Reading the interface of a helical minibinder, mutant by mutant

The surface this binder covers combines a few strands, a short helix and a long, mostly looped tail rich in acidic and hydrophobic residues. It belongs to a nucleoprotein/polynucleotide-associated enzyme from Alteromonadaceae, possibly just one domain of it. All structures and binding outcomes here are computed, with no measured affinities behind them.

Target: MSSLKDQFLKAGLVNKKQANKAKKSSKKSRTLKKEVQAAAEAKKSELLAKDQQANDALNQQAKEKAIAAQIKQLIQSHTIAPAGEIEYNFEFQSKVKTIRVSQQQKNQLVNGQVAIAAVNDTCSIIPTAIAEKINQRNEGYIVLLNTLQETEEDDPYADYQIPDDLMW

Starting binder: SEIRRLFIALSREERREFMRLYERLERRIYRRVRRREPEIEDEEEVAELSAYFLRKVLIRWMRRQLRRQ

Modelled complex:
Amino acid sequence: MSSLKDQFLKAGLVNKKQANKAKKSSKKSRTLKKEVQAAAEAKKSELLAKDQQANDALNQQAKEKAIAAQIKQLIQSHTIAPAGEIEYNFEFQSKVKTIRVSQQQKNQLVNGQVAIAAVNDTCSIIPTAIAEKINQRNEGYIVLLNTLQETEEDDPYADYQIPDDLMW
Amino acid sequence: SEIRRLFIALSREERREFMRLYERLERRIYRRVRRREPEIEDEEEVAELSAYFLRKVLIRWMRRQLRRQ
Repeated sequence: MSSLKDQFLKAGLVNKKQANKAKKSSKKSRTLKKEVQAAAEAKKSELLAKDQQANDALNQQAKEKAIAAQIKQLIQSHTIAPAGEIEYNFEFQSKVKTIRVSQQQKNQLVNGQVAIAAVNDTCSIIPTAIAEKINQRNEGYIVLLNTLQETEEDDPYADYQIPDDLMW
Repeated sequence: SEIRRLFIALSREERREFMRLYERLERRIYRRVRRREPEIEDEEEVAELSAYFLRKVLIRWMRRQLRRQ
């Protein structure tokens, strides 16, 4: 009996099958390892994106607070005290409100030289230039602005004159 | 709108005058647009042009009342 020959053949045969299984198993293991690494990298990237979104939200809140503080300071620094007994009616929060002003201040409101701004339901008269700066920063603070600014490009009827005889 | 802002600023008496003026001017402006633009056959276009002139006249009138000199 050539048990040495059988041992060598068995060892060669078993080793060849094990070597092939080990190669296939090692190749599957490297592919699985790459898939696990890719999944871990995707999870890490997802968590970083969530952290960036949270940071962006905090930065946005800080910007909004800074803008609100700037607008409040602009209003406080440029408030014009109402002076007189002439009523001027305007709309605020879907209600008619009244301020008492001089005839000069009424003319300025009508002409768009001054505007009305509101902070915490307190209405204040400010110069129109300041109201325009406020509108550049955020909306919702300017309650009344009678500035009529038409460009000739936006008025399809600019060539028509209003006849004086239509008044009477 | 400018019309709304100026109308709210009017007194009660001025608002009544505005309404009387509105009724009179609406008819006169329509007739004038028809006379000056007889070639416009589309009633919607005539109405748009009439409304434009009416708006301009009413705004001018309200500003005059509010700025009284």

The binder has 69 residues, so every higher residue number belongs to the target and every other one mentioned to the binder. Its first helix meets the strands, its second the end of the tail, and its third both the tail and the short helix. Each mutant is compared with the parent, the best design so far.

L66A+R68M changes the binder's far end, where Leu66 rests against Lys106 and Val110 and Arg68 grazes Gln103. With these mutations, predicted binding weakens sharply. No reliable bound structure emerges. Alanine may be too small to replace leucine, though Met68 could share the blame.

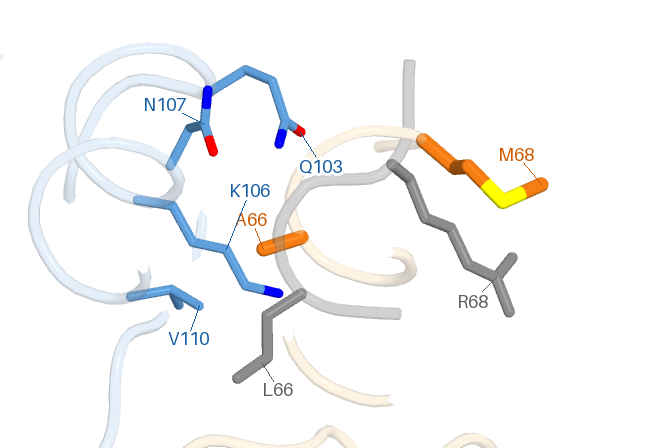
L66A+R68M near Gln103, Lys106, Asn107 and Val110, with old side chains gray, new ones orange and target residues blue. Throughout, dashed lines are the polar contacts of just the one model drawn; a bond that most other predictions lack is treated as absent in the text.

R5L+I8Q+E37W alters Arg5, which touches Leu144 and hydrogen bonds to Asn146; Ile8, which lies over Asn89, Phe90, Glu91 and Val96; and loop residue Glu37, which has no steady partner. Carrying these, the modelled complex appears far less stable than the parent's. Its placement is uncertain, but polar glutamine plausibly suits the partly hydrophobic strand surface poorly.

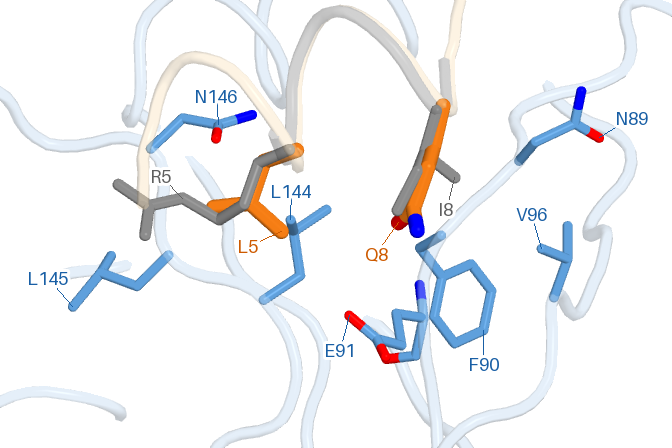
R5L+I8Q, laid onto the earlier design's pose, near Phe90, Val96, Leu144 and Asn146.

E48H+K56E replaces two helix 3 residues: Glu48, without a steady contact, and Lys56, salt-bridged to Asp155. This mutant is predicted to bind more loosely. His48 meets Tyr157 and Glu56 meets Ile162, but the bridge is gone. A negative charge beside the acidic tail is the likely problem.

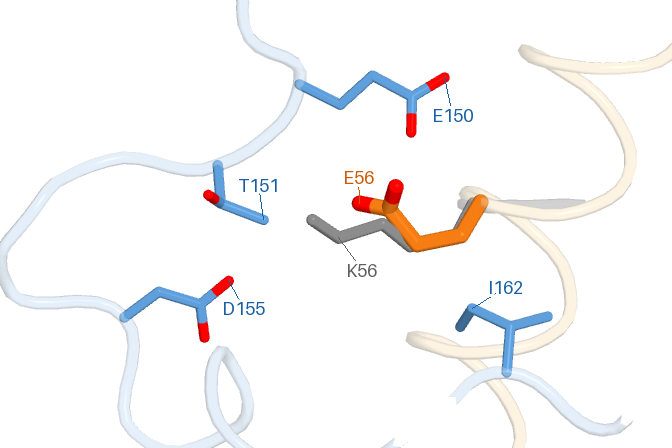
K56E with Glu150, Thr151, Asp155 and Ile162.

In R28E+V57M, the old Arg28 hydrogen bonds to the Trp168 backbone and Val57 touches Met167. Assessed for binding, the mutant is predicted to match the parent roughly. Glu28 only brushes Leu166, while Met57 spreads across Ile162, Leu166 and Met167. Broader packing may offset the lost bond.

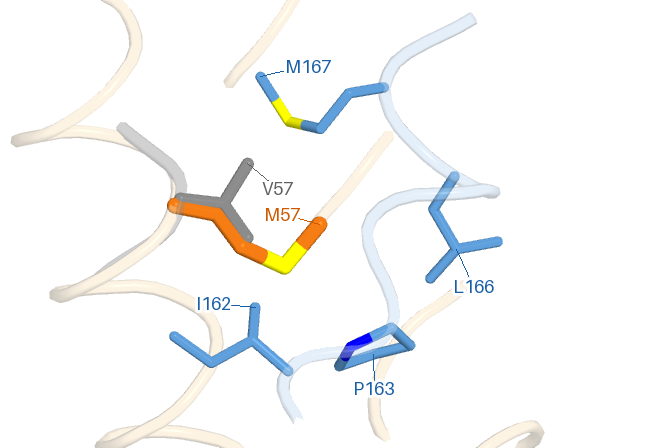
V57M with Ile162, Pro163, Leu166 and Met167.

I8V+A9G+R68F shortens Ile8 on the strands and Ala9 against Tyr88, and replaces Arg68 near Gln103. With this set, computed binding falls steeply. The mutant cannot be placed with confidence. Glycine is one suspect, since it removes the methyl facing Tyr88 and tends to loosen helices.

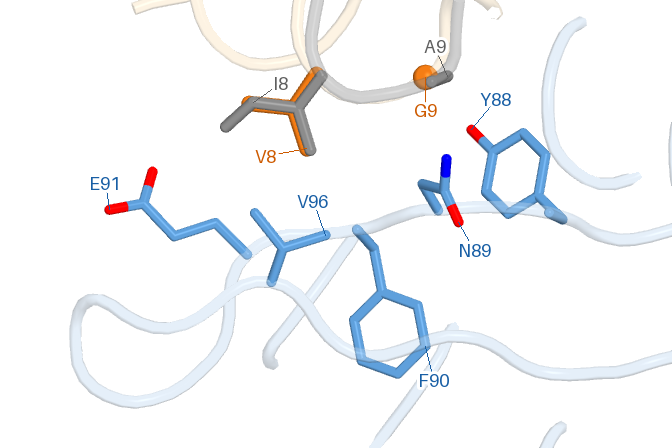
I8V+A9G with Tyr88, Asn89, Phe90, Glu91 and Val96.

F53L+L66M+R68Y changes Phe53, which leans on Tyr160, along with Leu66 on the short helix and Arg68 near Gln103. The resulting complex is predicted to be much less stable. Again there is no trustworthy structure. Both hydrophobic replacements change side-chain shape, so poorer fit is possible at either site.

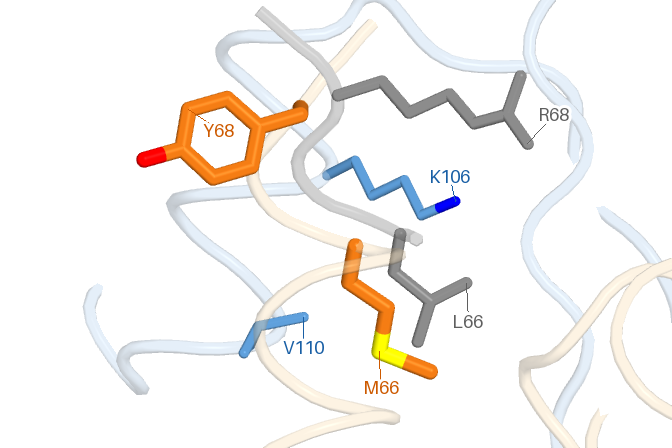
L66M+R68Y near Lys106 and Val110.

R24A+R63Q removes two arginines: Arg24 skims Met167 and Trp168, and Arg63 lies against Val110. The model has this mutant binding more loosely. Gln63 keeps Val110, but Ala24 has no steady partner, and Leu25 and Arg28 lose their hold on the tail's end. Weaker attraction to an acidic target may contribute.

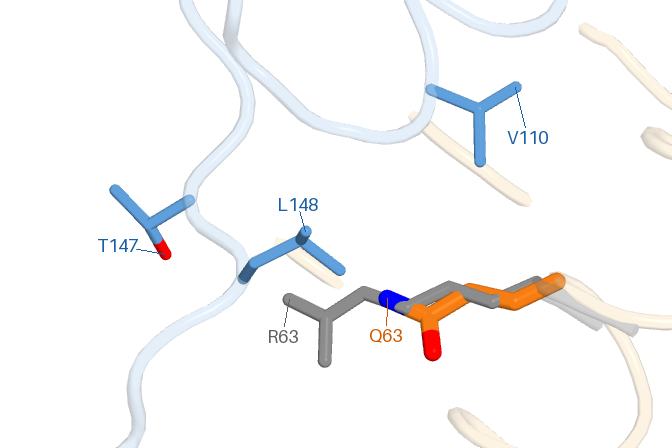
R63Q with Val110, Thr147 and Leu148.

E2Q+R67L changes Glu2, which grazes Thr147, and Arg67, which touches Asn107 and Val110 and hydrogen bonds to Asn111. This mutant is predicted to bind more strongly and becomes the parent. Gln2 still grazes Thr147. Leu67 keeps Asn107 and Val110, while Arg63 now hydrogen bonds to Asn111 and the Val110 backbone. Leucine may suit Val110 while leaving room for Arg63, though losing Glu2's charge could also help.

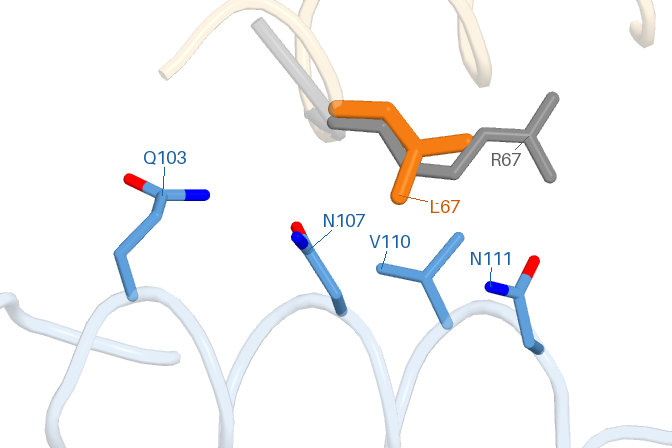
R67L with Gln103, Asn107, Val110 and Asn111.

R32F+R64W replaces Arg32, which touches Pro163 and salt-bridges Asp165, and Arg64, at the edge of Trp168. With both, predicted binding holds about steady. Phe32 lies against Pro163 and Leu166, and Trp64 finds no lasting partner. Hydrophobic contact seems able to substitute for this bridge.

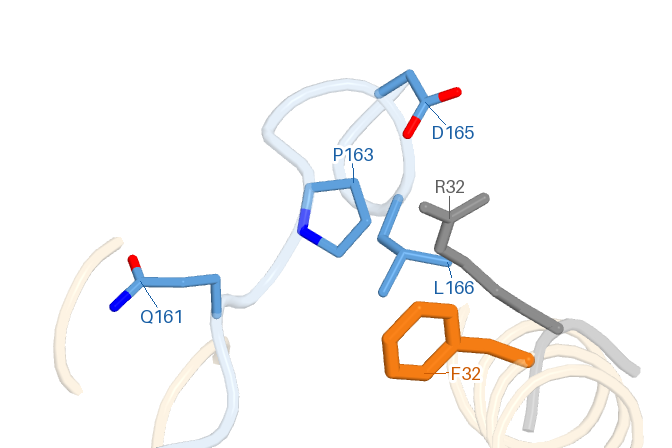
R32F with Gln161, Pro163, Asp165 and Leu166.

R5K+L66S revisits Arg5, at Leu144 and Asn146, and Leu66, at Lys106 and Val110. Carrying this pair, the modelled complex appears far less stable. Lys5 keeps Leu144 and bonds to the Leu145 backbone. Ser66 keeps Val110 and bonds through its backbone to Gln103, but loses Lys106, and Arg63's hydrogen bonds vanish. A disturbed fit on the short helix probably matters.

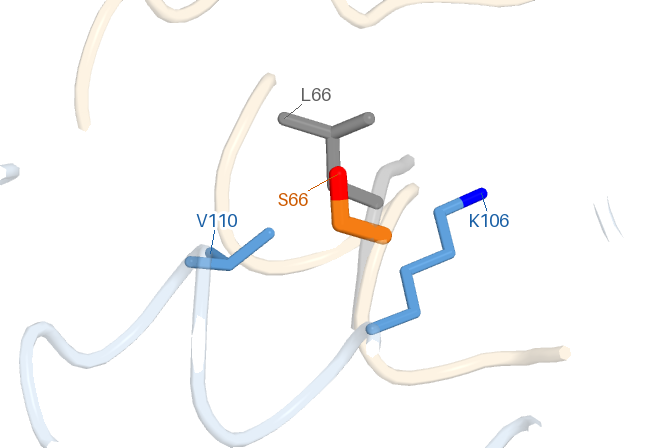
L66S with Lys106 and Val110.

F53L+R55Y+R63N alters Phe53, now against Tyr160 and Ile162; Arg55, without a steady partner; and Arg63, bonded to Val110 and Asn111. Predicted binding is much looser. Tyr55 gains a hydrogen bond to Glu150, but Leu53 loses Ile162 and Asn63 only brushes Val110 and Leu148. Both smaller side chains may lack the necessary reach.

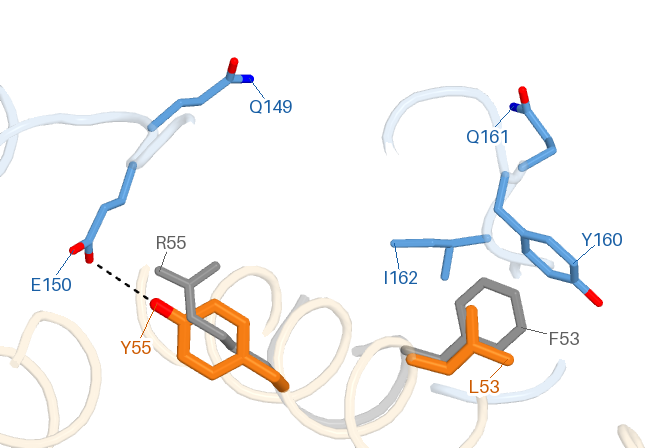
F53L+R55Y with Glu150, Tyr160 and Ile162.

E48R+F53Y+R55K changes the same Phe53 and Arg55, plus Glu48, which in this parent hydrogen bonds to Tyr157. The mutant is expected to bind about as strongly as the parent. Arg48 rests against Tyr157, Tyr53 meets Ile162 and Pro163, and Lys55 stays free. Keeping an aromatic ring may explain why position 53 tolerates this change.

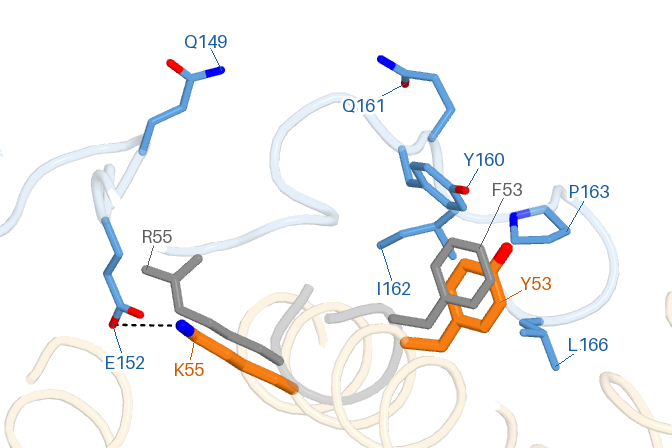
F53Y+R55K with Tyr160, Ile162, Pro163 and Leu166.

R4M+Y52E+L67Y replaces Arg4, salt-bridged to Glu91; Tyr52, which contacts Tyr157 and hydrogen bonds to Asp155; and Leu67, on Asn107 and Val110. With these, predicted binding weakens. The binder shifts, Met4 and Glu52 have no steady partners, and Tyr67 trades Val110 for Asn111. Any could be responsible, and Glu52 may also be repelled by Asp155.

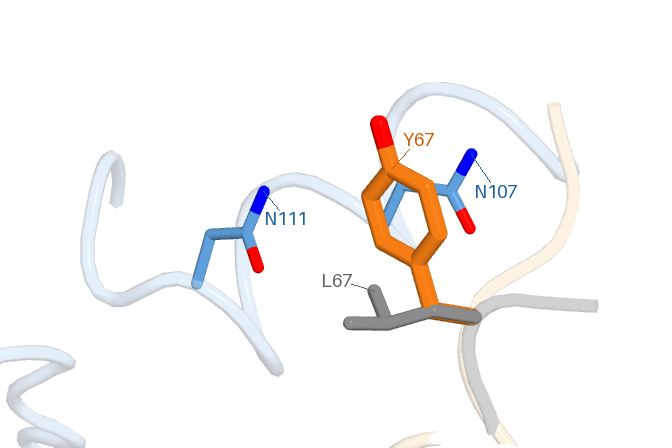
L67Y with Asn107 and Asn111, the old binder laid onto the new pose.

R32Y+V57I changes Arg32, at Pro163 and Asp165, and Val57, now touching Trp168. The computed complex appears about as stable as the parent's. Tyr32 lies against Pro163 and Leu166, and Ile57 against Ile162 and Met167. The tail's nonpolar side chains seem to accept several hydrophobic shapes.

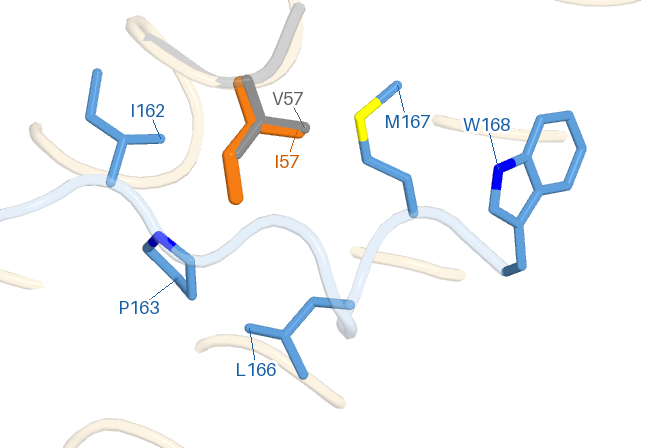
V57I with Ile162, Pro163, Leu166, Met167 and Trp168.

R5S+I29V+E37K alters Arg5 at Leu144 and Asn146, Ile29 on Leu166, and Glu37, which here touches Tyr160. This mutant is predicted to bind much like the parent. Ser5 and Val29 only skim their old partners, Lys37 keeps Tyr160, and Arg60 gains a salt bridge to Asp164. Arg5's hydrogen bond therefore looks dispensable.

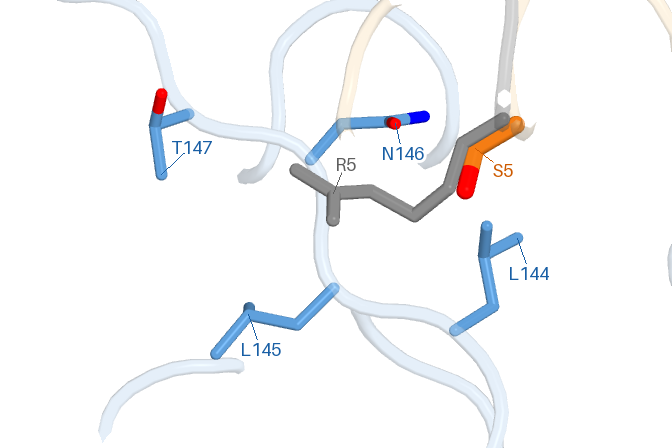
R5S with Leu144, Leu145, Asn146 and Thr147.

L49H+L66I replaces Leu49, against Tyr157 and Tyr160, and Leu66, against Lys106 and Val110. Its predicted binding is far weaker than the parent's. His49 loses Tyr160, while Ile66 keeps both partners and adds a backbone hydrogen bond to Lys106. These contacts hardly explain so large a drop; histidine's polarity or isoleucine's branching might contribute.

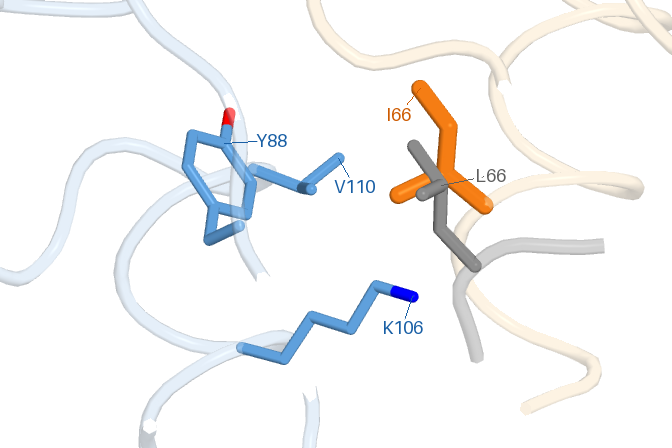
L66I with Tyr88, Lys106 and Val110.

R5I+I8V+K56R changes Arg5 at Leu144 and Asn146, Ile8 on the strands, and Lys56, which in this parent touches Ile162. With these mutations, predicted binding improves, and they are kept. Ile5 holds Leu144, Val8 keeps its strand contacts except Glu91, and Gln2 now hydrogen bonds to Asn146 and Thr147. Arg56 salt-bridges Glu150, touches Thr151 and Ile162, and bonds to the Tyr160 backbone. Arginine's reach and multiple hydrogen-bond donors plausibly help, although no mutant isolates it. Valine's presence here suggests that A9G or R68F hurt the earlier I8V mutant.

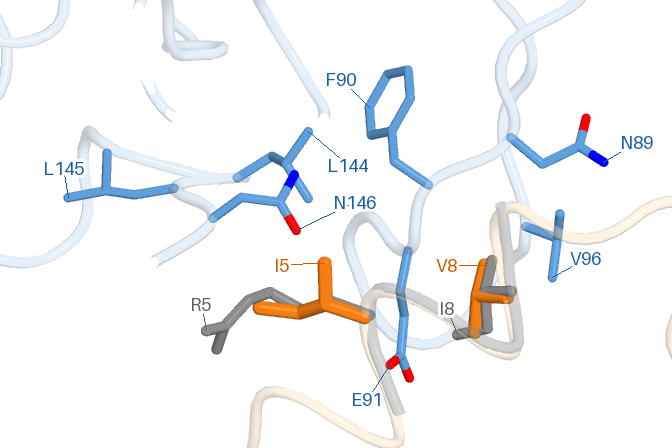
R5I+I8V with Asn89, Phe90, Glu91, Val96, Leu144 and Asn146.

That mutant is the best overall. It carries E2Q+R5I+I8V+K56R+R67L and is predicted to bind far better than the start, with a confidently modelled interface.

Final binder: SQIRILFVALSREERREFMRLYERLERRIYRRVRRREPEIEDEEEVAELSAYFLRRVLIRWMRRQLLRQ

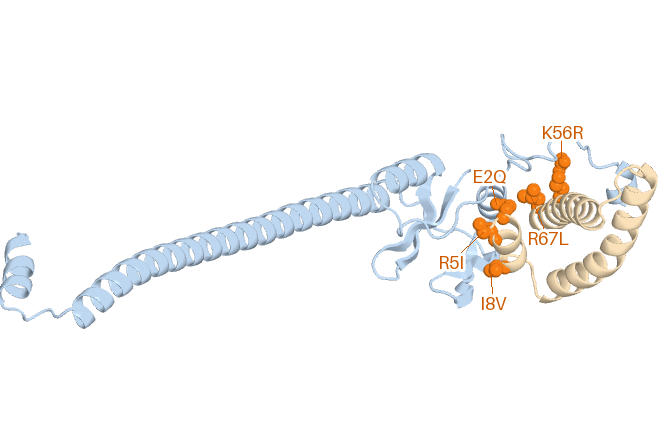
The final complex, with the target pale blue, the binder pale orange and side chains that differ from the start as orange spheres.

On the strands, the predictions favor compact nonpolar side chains: valine or isoleucine at position 8 over Phe90 and Val96, and Ala9 against Tyr88, with Arg4 pairing with Glu91. Position 5 is more flexible. On the short helix, they favor Leu66 and Leu67 around Val110, with Arg63 long enough to bond to Asn111. Every mutant that replaces Leu66 is predicted to be far worse, although each carries other mutations too.

Along the tail, they favor Leu49, Tyr52 and an aromatic residue at 53 against Tyr157, Tyr160 and Ile162, with Arg56 and Arg60 meeting Glu150. Position 32 accepts arginine or an aromatic ring, and 57 several hydrophobic residues. The changes to avoid, judging from these combined mutants, are acids at 52 or 56, shorter side chains at 53 or 63, glutamine at 8, glycine at 9, and replacements for Leu66.